The target is an AraC-type DNA-binding domain-containing protein from Bacillota, and the sequence used here may be just one domain of it. The binding site is mostly helical. One stretch runs from the target's Arg31 to Ile46 and another from Lys85 to the loop residue Gly89, with Gln98 at the edge.

Target sequence: MKNYRRNGIAAKLFYEGKVAEAVSLIVERKRKKKSEAYTSLYKQDIQKIETVTAYLNDHYAYTIPLERLAKIACMGTTKLKTTFKQFHGCTVTEYIQQRRMGQAEHLLSDTDFPIGQIAETVGYTSASRFAELFRKSTGLLPGEYRKMAKRK

The starting design is an 86-residue minibinder that meets the site with its third and fourth helices: SMSIKEQVRELLEEAKKEPKLRKAAEAIEKVYNDPGASDSELALAIFEGAIAMNPAVAGNPGNEEERRIRKKFFKLATELSDEIEQ

Here is the predicted structure of the unmutated complex.
């Protein structure tokens, strides 16, 4: 039961409570709309980066212009680099190198291909540069890695 | 089957075991445990927390687990956002 007329103090407190409730609901609605808007933008960006990532997973052994990746993502190149690093924690170049090293580890373990051929297959023209990068990535030279992997 | 939020809870426990992910995981957990936070605010916190995670670059033997956890947070935040929109 509402008692709007009992006294001026009670009516004033009731009115002030209704105003505070209305303000609180407006503030909460704005917070929710803001979080939904940011969440939608993040979801769109991750979908675009996943498309770029899928392309990279199929083409890491080739030279890929950054502008082709930007076109795939429907982004400018600056936004692509920033967004890619946000979601992967590394640059596009670092991602490609990781993929190349992972495939090299696979080839070293599962084939007897010469080290130079493996280097070319994963995208390097210099076997010595490949060996240096592989050692930085795994702690072992390619030949050492192969020897260890094949003993199992 | 586990709900999306149950999967987030389990992933938070995994993430806190990784030193480089712990601060971001704790930030997400604060929102997860906030009874005043909406599901959309939780999804946003997960997206922003996953972005704030800094997994080591490939070539460190322990980095694959950190990368897996980060990717799974992005997936769960997306699924939670999809549920909210329905």
């Amino acid at each position: 039961m509402k008692n709007y007329r009992r006294n001026g103090i009670a009516a004033k407190l009731f009115y002030e409570g209704k105003v505070a409730e209305a303000v609180s609901l407006i503030v909460e609605r704005k917070r929710k709309k803001k979080s939904e808007a940011y969440t939608s933008l993040y979801k769109q960006d991750i979908q675009k980066i996943e498309t770029v990532t899928a392309y990279l997973n199929d083409h890491y052994a080739y030279t890929i212009p950054l502008e082709r990746l930007a076109k795939i993502a429907c982004m400018g190149t600056t936004k692509l680099k920033t967004t890619f690093k946000q979601f992967h924690g590394c640059t596009v170049t670092e991602y490609i190198q990781q993929r190349r090293m992972g495939q090299a580890e696979h080839l070293l373990s599962d084939t007897d291909f010469p080290i130079g051929q493996i280097a070319e297959t994963v995208g390097y023209t210099s076997a010595s540069r490949f060996a240096e990068l592989f050692r930085k990535s795994t702690g072992l030279l390619p030949g050492e890695y192969r020897k260890m992997a094949k003993r199992k | 089957s586990m709900s999306i939020k149950e999967q987030v809870r389990e992933l938070l426990e995994e993430a806190k075991k990784e030193p480089k992910l712990r601060k971001a995981a704790e930030a997400i957990e604060k929102v997860y445990n906030d009874p005043g936070a909406s599901d959309s605010e939780l999804a946003l916190a997960i997206f922003e927390g996953a972005i704030a995670m800094n997994p080591a670059v490939a070539g460190n033997p322990g980095n694959e687990e950190e990368r897996r956890i980060r990717k799974k947070f992005f997936k769960l935040a997306t699924e939670l956002s999809d549920e909210i929109e329905q």

Every structure and binding outcome described here is computed, and none has been measured. Each round changes the best design so far and is compared with it, and replacements always refer to the binder.

Would F47Q be predicted to make this binder better or worse at binding the target? Phe47, on the binder's helix 3, lies against the target's Thr39, Tyr42 and Lys43.

Result: Far worse. The variant has no reliable modelled pose, so its contacts cannot be read. Glutamine is polar and flexible, and probably cannot replace the broad, flat surface that a ring offers these residues. Phe47 stays.

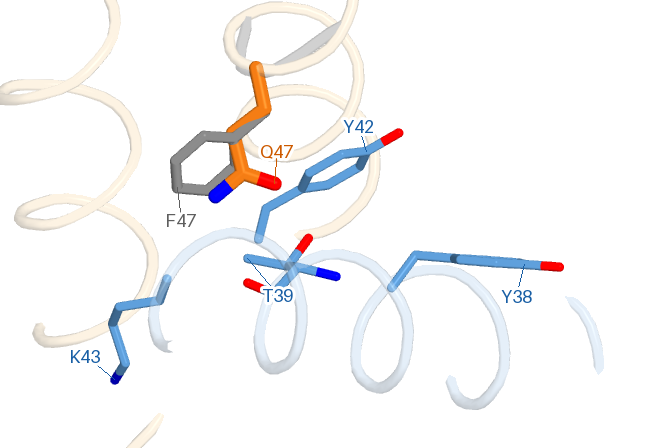
F47Q by the target's Tyr38, Thr39, Tyr42 and Lys43, with the old side chain in gray, the new one in orange and target residues in blue. These views use one predicted model apiece and draw its polar contacts as dashes; the discussion ignores those that don't recur across predictions.

Does E48V strengthen the binder's predicted hold? Glu48, next along helix 3, rests against the target's Tyr42.

Result: No, predicted binding gets much weaker, and the binder cannot be placed with confidence. A greasier residue might seem a natural partner for tyrosine, but valine is short, uncharged and branched near the backbone. It may lose glutamate's reach while also suiting the helix less well.

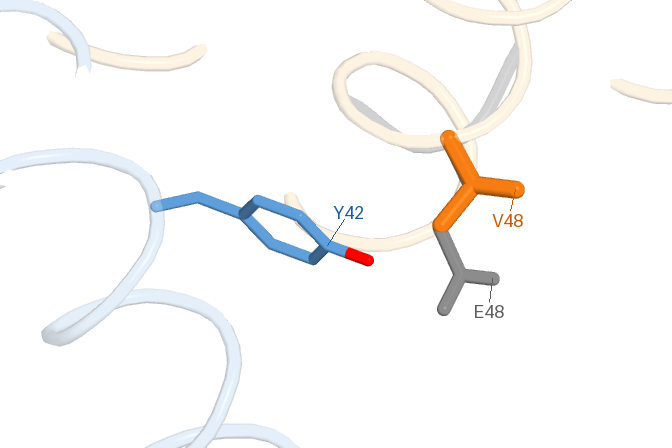
E48V beside the target's Tyr42.

Do F47V and R70F together help or harm predicted binding? Phe47 covers the target's Thr39, Tyr42 and Lys43. Arg70, on the binder's helix 4, hydrogen-bonds to the backbone of the target's Gln86 and Phe87 and leans on Phe87.

Result: They harm it badly, leaving no dependable model of the complex. Valine gives up the ring at 47, and a phenylalanine side chain cannot donate arginine's hydrogen bonds. Either loss could be responsible.

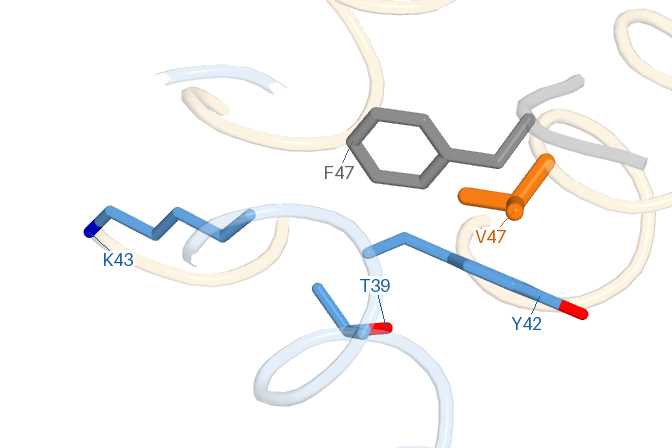
F47V with the target's Thr39, Tyr42 and Lys43.

Would F74H with I84M make the binder better or worse in the model? Both sit on helix 4, where Phe74 nestles against the target's Ile46 and Phe87, and Ile84 only grazes the target's Glu36.

Result: Far worse, with no clear predicted pose. Histidine keeps a ring, but a smaller and more polar one, which plausibly suits those hydrophobic partners poorly. The methionine's share of the effect is unknown.

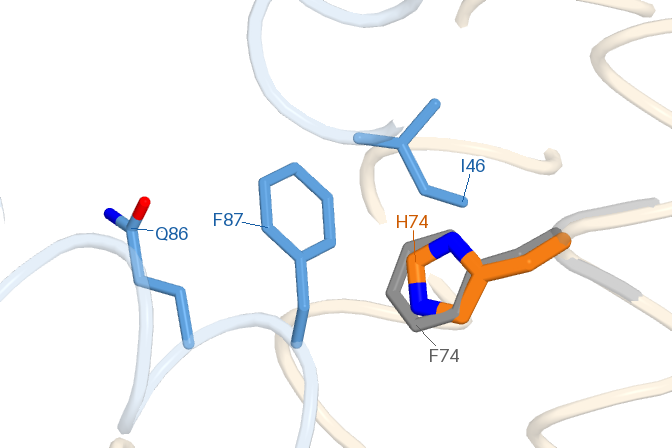
F74H near the target's Ile46, Gln86 and Phe87.

Does pairing E41Q with F74S tighten the modelled grip? The binder's Glu41, on helix 3, forms a salt bridge with the target's Arg31, while Phe74 contacts the target's Ile46 and Phe87.

Result: No, binding is predicted to be much weaker, and the binder's position becomes uncertain. Glutamine removes the charge that pairs with arginine, and serine removes most of a large hydrophobic side chain. This round cannot separate the two costs.

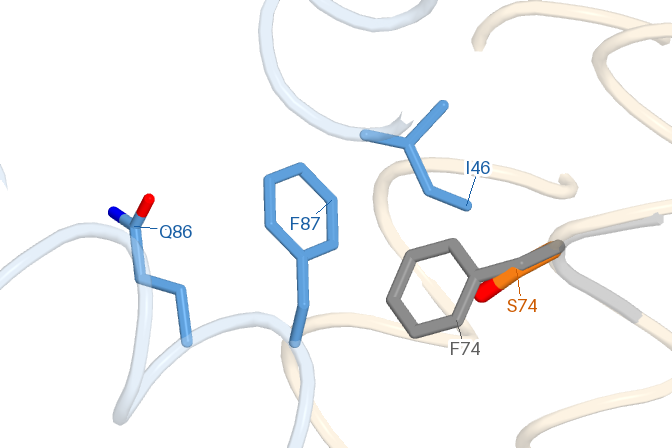
F74S near the target's Ile46, Gln86 and Phe87.

Is E64A expected to help or harm binding? Glu64, on the binder's helix 4, has no lasting contact with the target.

Result: Neither, really. Ala64 also stays clear of the target, and alanine sits comfortably in helices, which may explain the unchanged prediction. The starting design remains the best design so far.

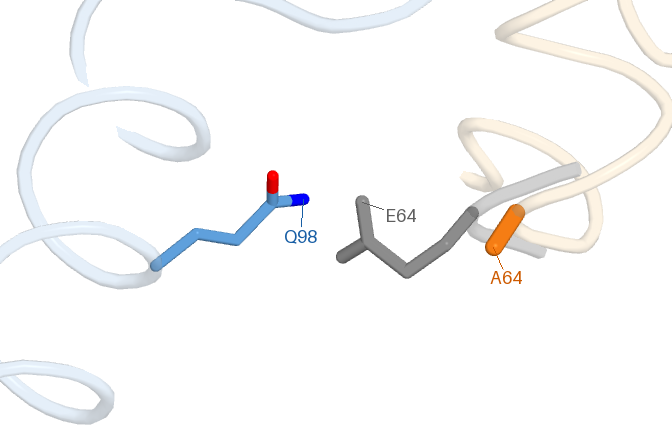
E64A with the target's Gln98.

Would R67A leave the binder with a better or worse predicted grip on the target? Arg67, a turn further along helix 4, just brushes the target's Gln98.

Result: Neither better nor worse. Ala67 makes no steady contact, while the binder's Arg70 picks up packing against the target's His88. The touch on Gln98 appears dispensable, but with no gain the replacement is not kept.

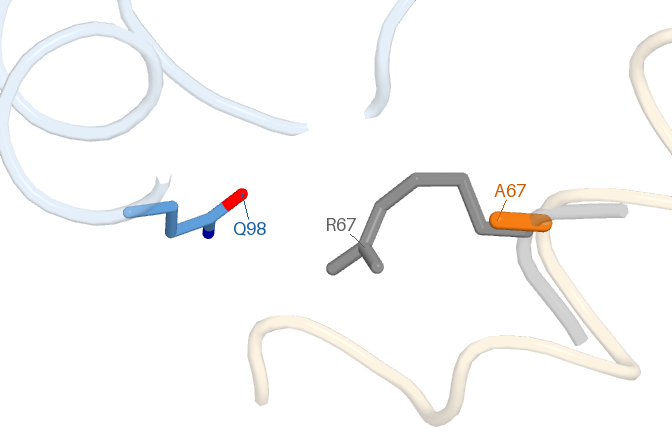
R67A with the target's Gln98.

Does S40K strengthen the computed interaction? Ser40, on the binder's helix 3, hydrogen-bonds to the target's Ser35 and sits against Glu36.

Result: No, it is predicted to be much weaker, and no trustworthy pose emerges. Lysine might in principle pair with Glu36, but it is far longer than serine and brings positive charge near the target's Lys32, Lys33 and Lys34. Crowding, repulsion and loss of the short hydrogen bond are all plausible causes.

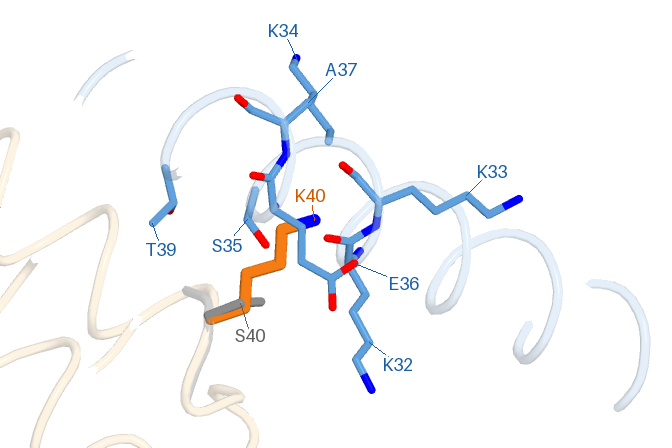
S40K among the target's Lys32, Lys33, Lys34, Ser35, Glu36 and Thr39.

Does L44F help or harm binding in the model? Leu44, on the binder's helix 3, fits against the target's Ser35, Tyr38 and Tyr42.

Result: It harms it. Phe44 still meets both tyrosines but loses Ser35, and the binder's Arg70 loses its hydrogen bond to the backbone of the target's Phe87. That distant change suggests that the larger, stiffer side chain shifts how the whole binder sits. Leu44 stays.

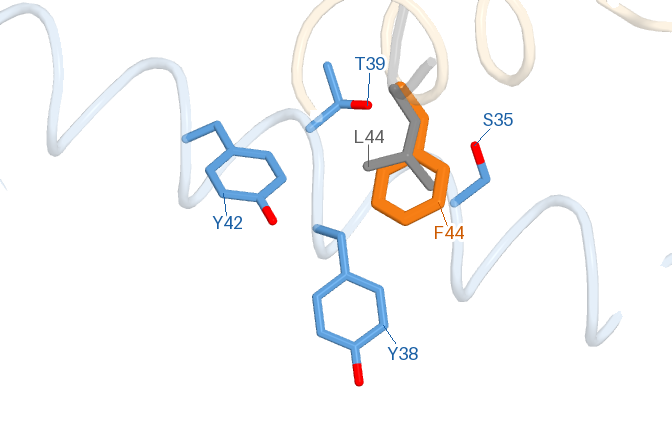
L44F with the target's Ser35, Tyr38, Thr39 and Tyr42.

With F74I as the only replacement, would the binder be expected to hold the target better or worse? The binder's Phe74 lies against the target's Ile46 and Phe87.

Result: Far worse, and the complex cannot be modelled with confidence. Isoleucine is strongly hydrophobic, so greasiness alone does not seem to be enough. Together with the paired rounds using histidine and serine, this points to a need for a large, flat, nonpolar ring.

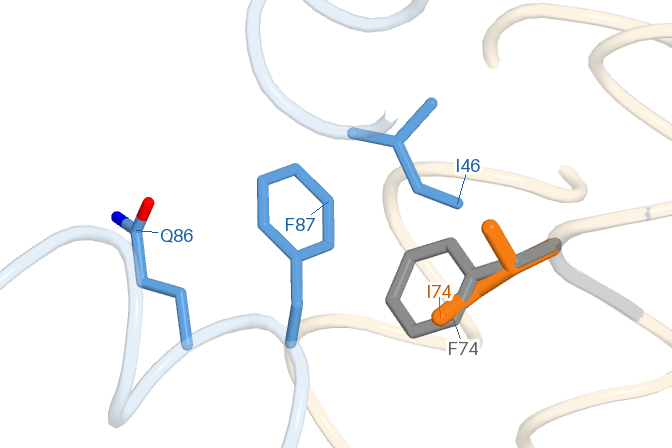
F74I near the target's Ile46, Gln86 and Phe87.

Do F47Y and A50G together strengthen the predicted hold? On the binder's helix 3, Phe47 contacts the target's Thr39, Tyr42 and Lys43, while Ala50 has no regular partner on the target.

Result: Yes, they strengthen predicted binding, and this becomes the best design so far. Tyr47 keeps the same partners, Gly50 makes no steady contact, and the binder's Arg70 gains a hydrogen bond to the backbone of the target's His88. Tyrosine preserves the ring that glutamine and valine lacked, and glycine may give neighbouring side chains room to settle. Neither is tested alone, so the credit belongs to the pair, and both are carried forward.

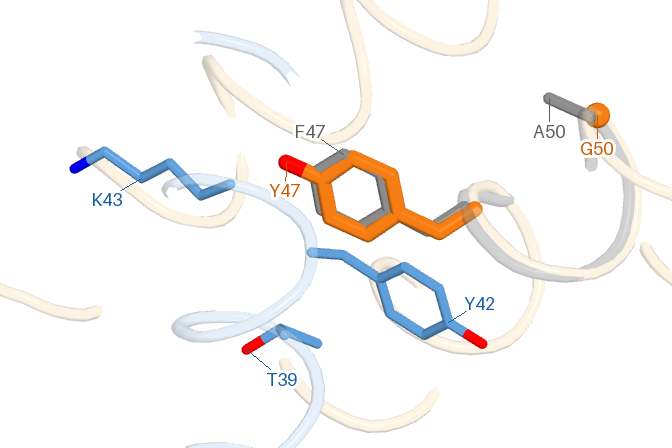
F47Y and A50G with the target's Thr39, Tyr42 and Lys43.

Is E14L predicted to help or harm? Glu14 sits on the binder's helix 1, away from the interface.

Result: It harms predicted binding severely, leaving no convincing pose. The contacts do not explain this. One possibility is that trading a charged residue for a hydrophobic one disturbs the binder's own fold.

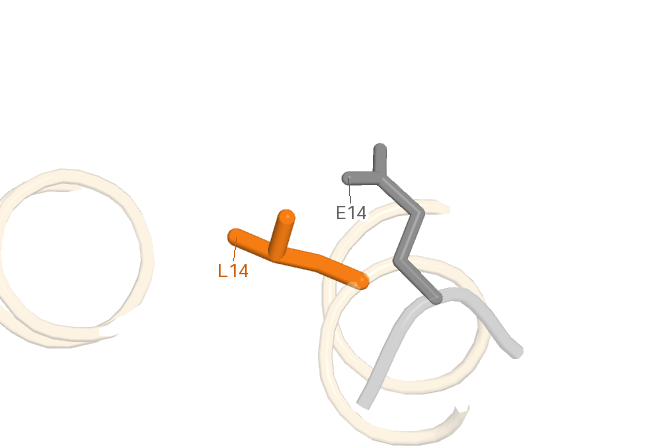
E14L, with no target residue close enough to draw.

Would the binder be predicted to do better or worse against the target with D82N? Asp82, on the binder's helix 4, forms a salt bridge with the target's Lys43.

Result: Neither better nor worse. Asn82 hydrogen-bonds to the same lysine. Elsewhere, the binder's Asn54 gains a hydrogen bond to the backbone of the target's Lys85, and its Pro55 comes away from the target's Gly89. A neutral polar partner may suffice because the binder's Glu85 still offers Lys43 a negative charge. Asp82 is retained.

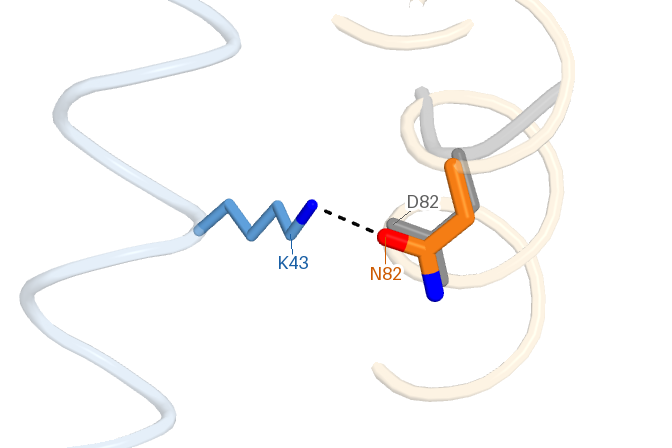
D82N beside the target's Lys43.

Does combining L44F with E48S strengthen computed binding? The binder's Leu44 touches the target's Ser35, Tyr38 and Tyr42, and Glu48 meets that same Tyr42.

Result: No, it gets much weaker, with no settled pose in the prediction. L44F alone did less damage, which suggests that shortening Glu48 adds to the cost. That comparison is imperfect, because the design has since gained Tyr47 and Gly50.

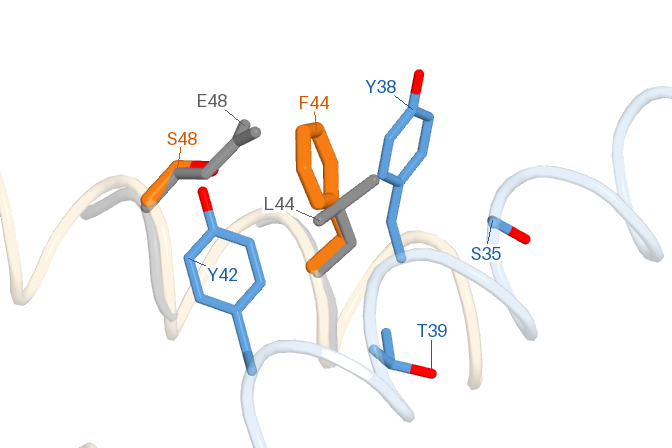
L44F and E48S with the target's Ser35, Tyr38, Thr39 and Tyr42.

Does K17A help or harm the predicted interaction? Lys17, on the binder's helix 1, makes no sustained contact with the target.

Result: Neither, really. Ala17 makes none either, and the replacement is not kept. Set beside E14L, this suggests that tolerance away from the interface depends on the particular position and side chain.

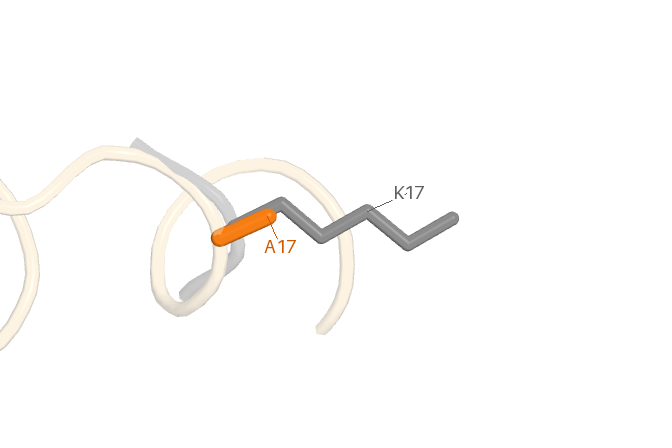
K17A, with no target residue near enough to show.

Would E48I be predicted to improve binding or worsen it? The binder's Glu48 lies against the target's Tyr42.

Result: It worsens it greatly, and the binder again has no reliable placement. Isoleucine is larger than valine but shares its branching and lack of charge. Valine, serine and isoleucine all lack glutamate's long, acid-tipped side chain, which may be what matters, though packing on Tyr42 alone does not explain such sensitivity.

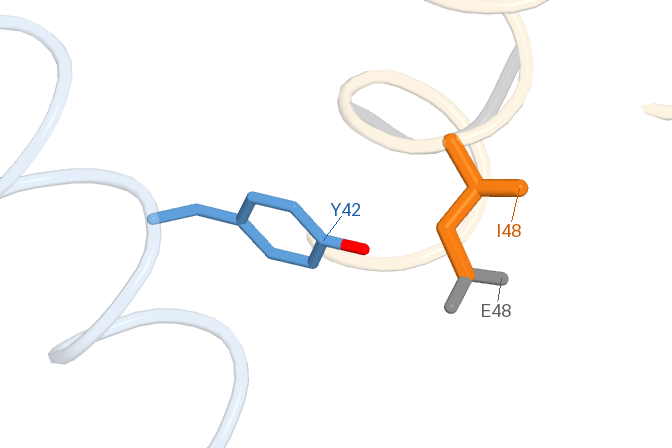
E48I beside the target's Tyr42.

Does P55E strengthen the binder's modelled hold? Pro55, at the end of helix 3, rests on the target's loop residue Gly89.

Result: Yes, it strengthens predicted binding, and Glu55 joins Tyr47 and Gly50 in the best design so far. Glu55 itself has no steady target contact. Its neighbour Asn54 now packs against Gly89 and hydrogen-bonds to the backbone of the target's Gln86 and Phe87, while the binder's Arg70 loses its bond to the His88 backbone. The benefit looks indirect: removing proline's rigid ring may let Asn54 reach the carbonyl groups exposed where the target's helix ends.

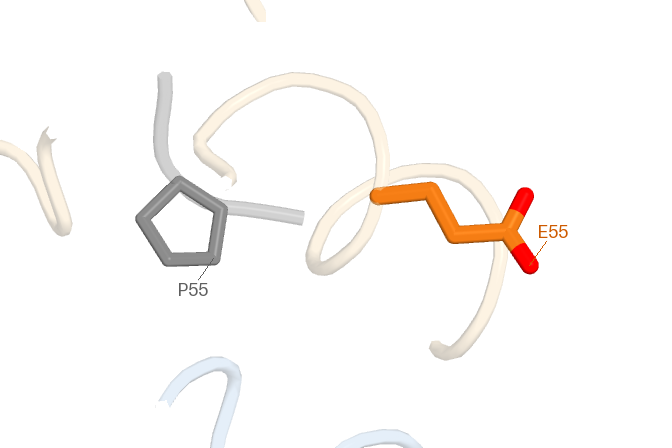
P55E, shown without any target residues.

Are E41P and E48R together expected to help or harm? The binder's Glu41 pairs with the target's Arg31 and touches Ser35, and Glu48 contacts the target's Tyr42.

Result: They harm predicted binding heavily, and no credible pose remains. Proline removes the salt bridge and can disrupt a helix, while arginine reverses a charge facing a target already rich in basic residues. Either could account for the loss, and neither is kept.

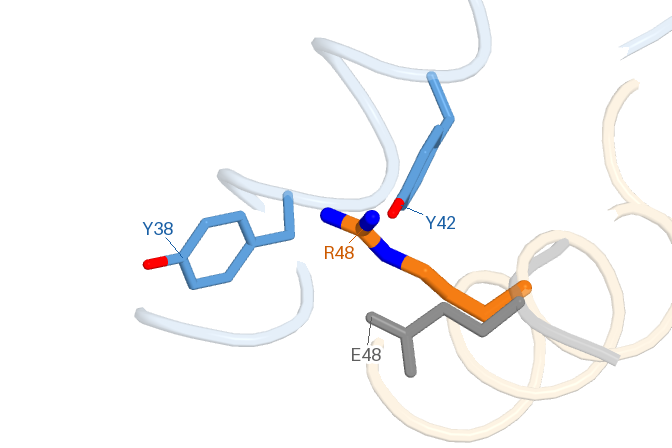
E48R near the target's Tyr38 and Tyr42.

The best design overall carries F47Y, A50G and P55E. It is predicted to bind far better than the starting design, and its modelled interface is confident.

Final sequence: SMSIKEQVRELLEEAKKEPKLRKAAEAIEKVYNDPGASDSELALAIYEGGIAMNEAVAGNPGNEEERRIRKKFFKLATELSDEIEQ

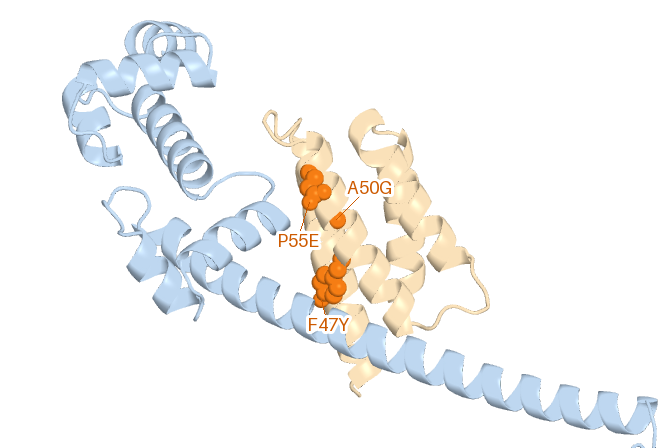
The whole final complex, with the target in pale blue, the binder in pale orange and side chains that differ from the start as orange spheres.

For this target, the predictions favor a close-fitting hydrophobic centre. The binder needs an aromatic ring at 47 over the target's Thr39, Tyr42 and Lys43, and phenylalanine at 74 against Ile46 and Phe87. Leucine suits position 44 better than phenylalanine does. The binder's Ile51, never varied, bridges the target's Tyr42 and Phe87, and Glu48 is best left in place beside Tyr42.

Around that centre, the models favor polar partners matched in size and charge. A small serine at 40 meets the target's Ser35, and Glu41 pairs with Arg31, although it is never replaced alone. The binder's Thr78, Asp82 and Glu85 surround the target's Lys43, with asparagine also tolerated at 82. With glutamate in place of proline at 55, Asn54 takes up the backbone of the target's Gln86 and Phe87, which the binder's Arg70 held at the start.

The predictions argue against giving up the rings at 47 and 74, putting lysine at 40, adding bulk at 44 or using branched hydrophobic residues at 48. They also call for care away from the interface: alanine is tolerated at 17, 64 and 67, but leucine at 14 is predicted to be very costly.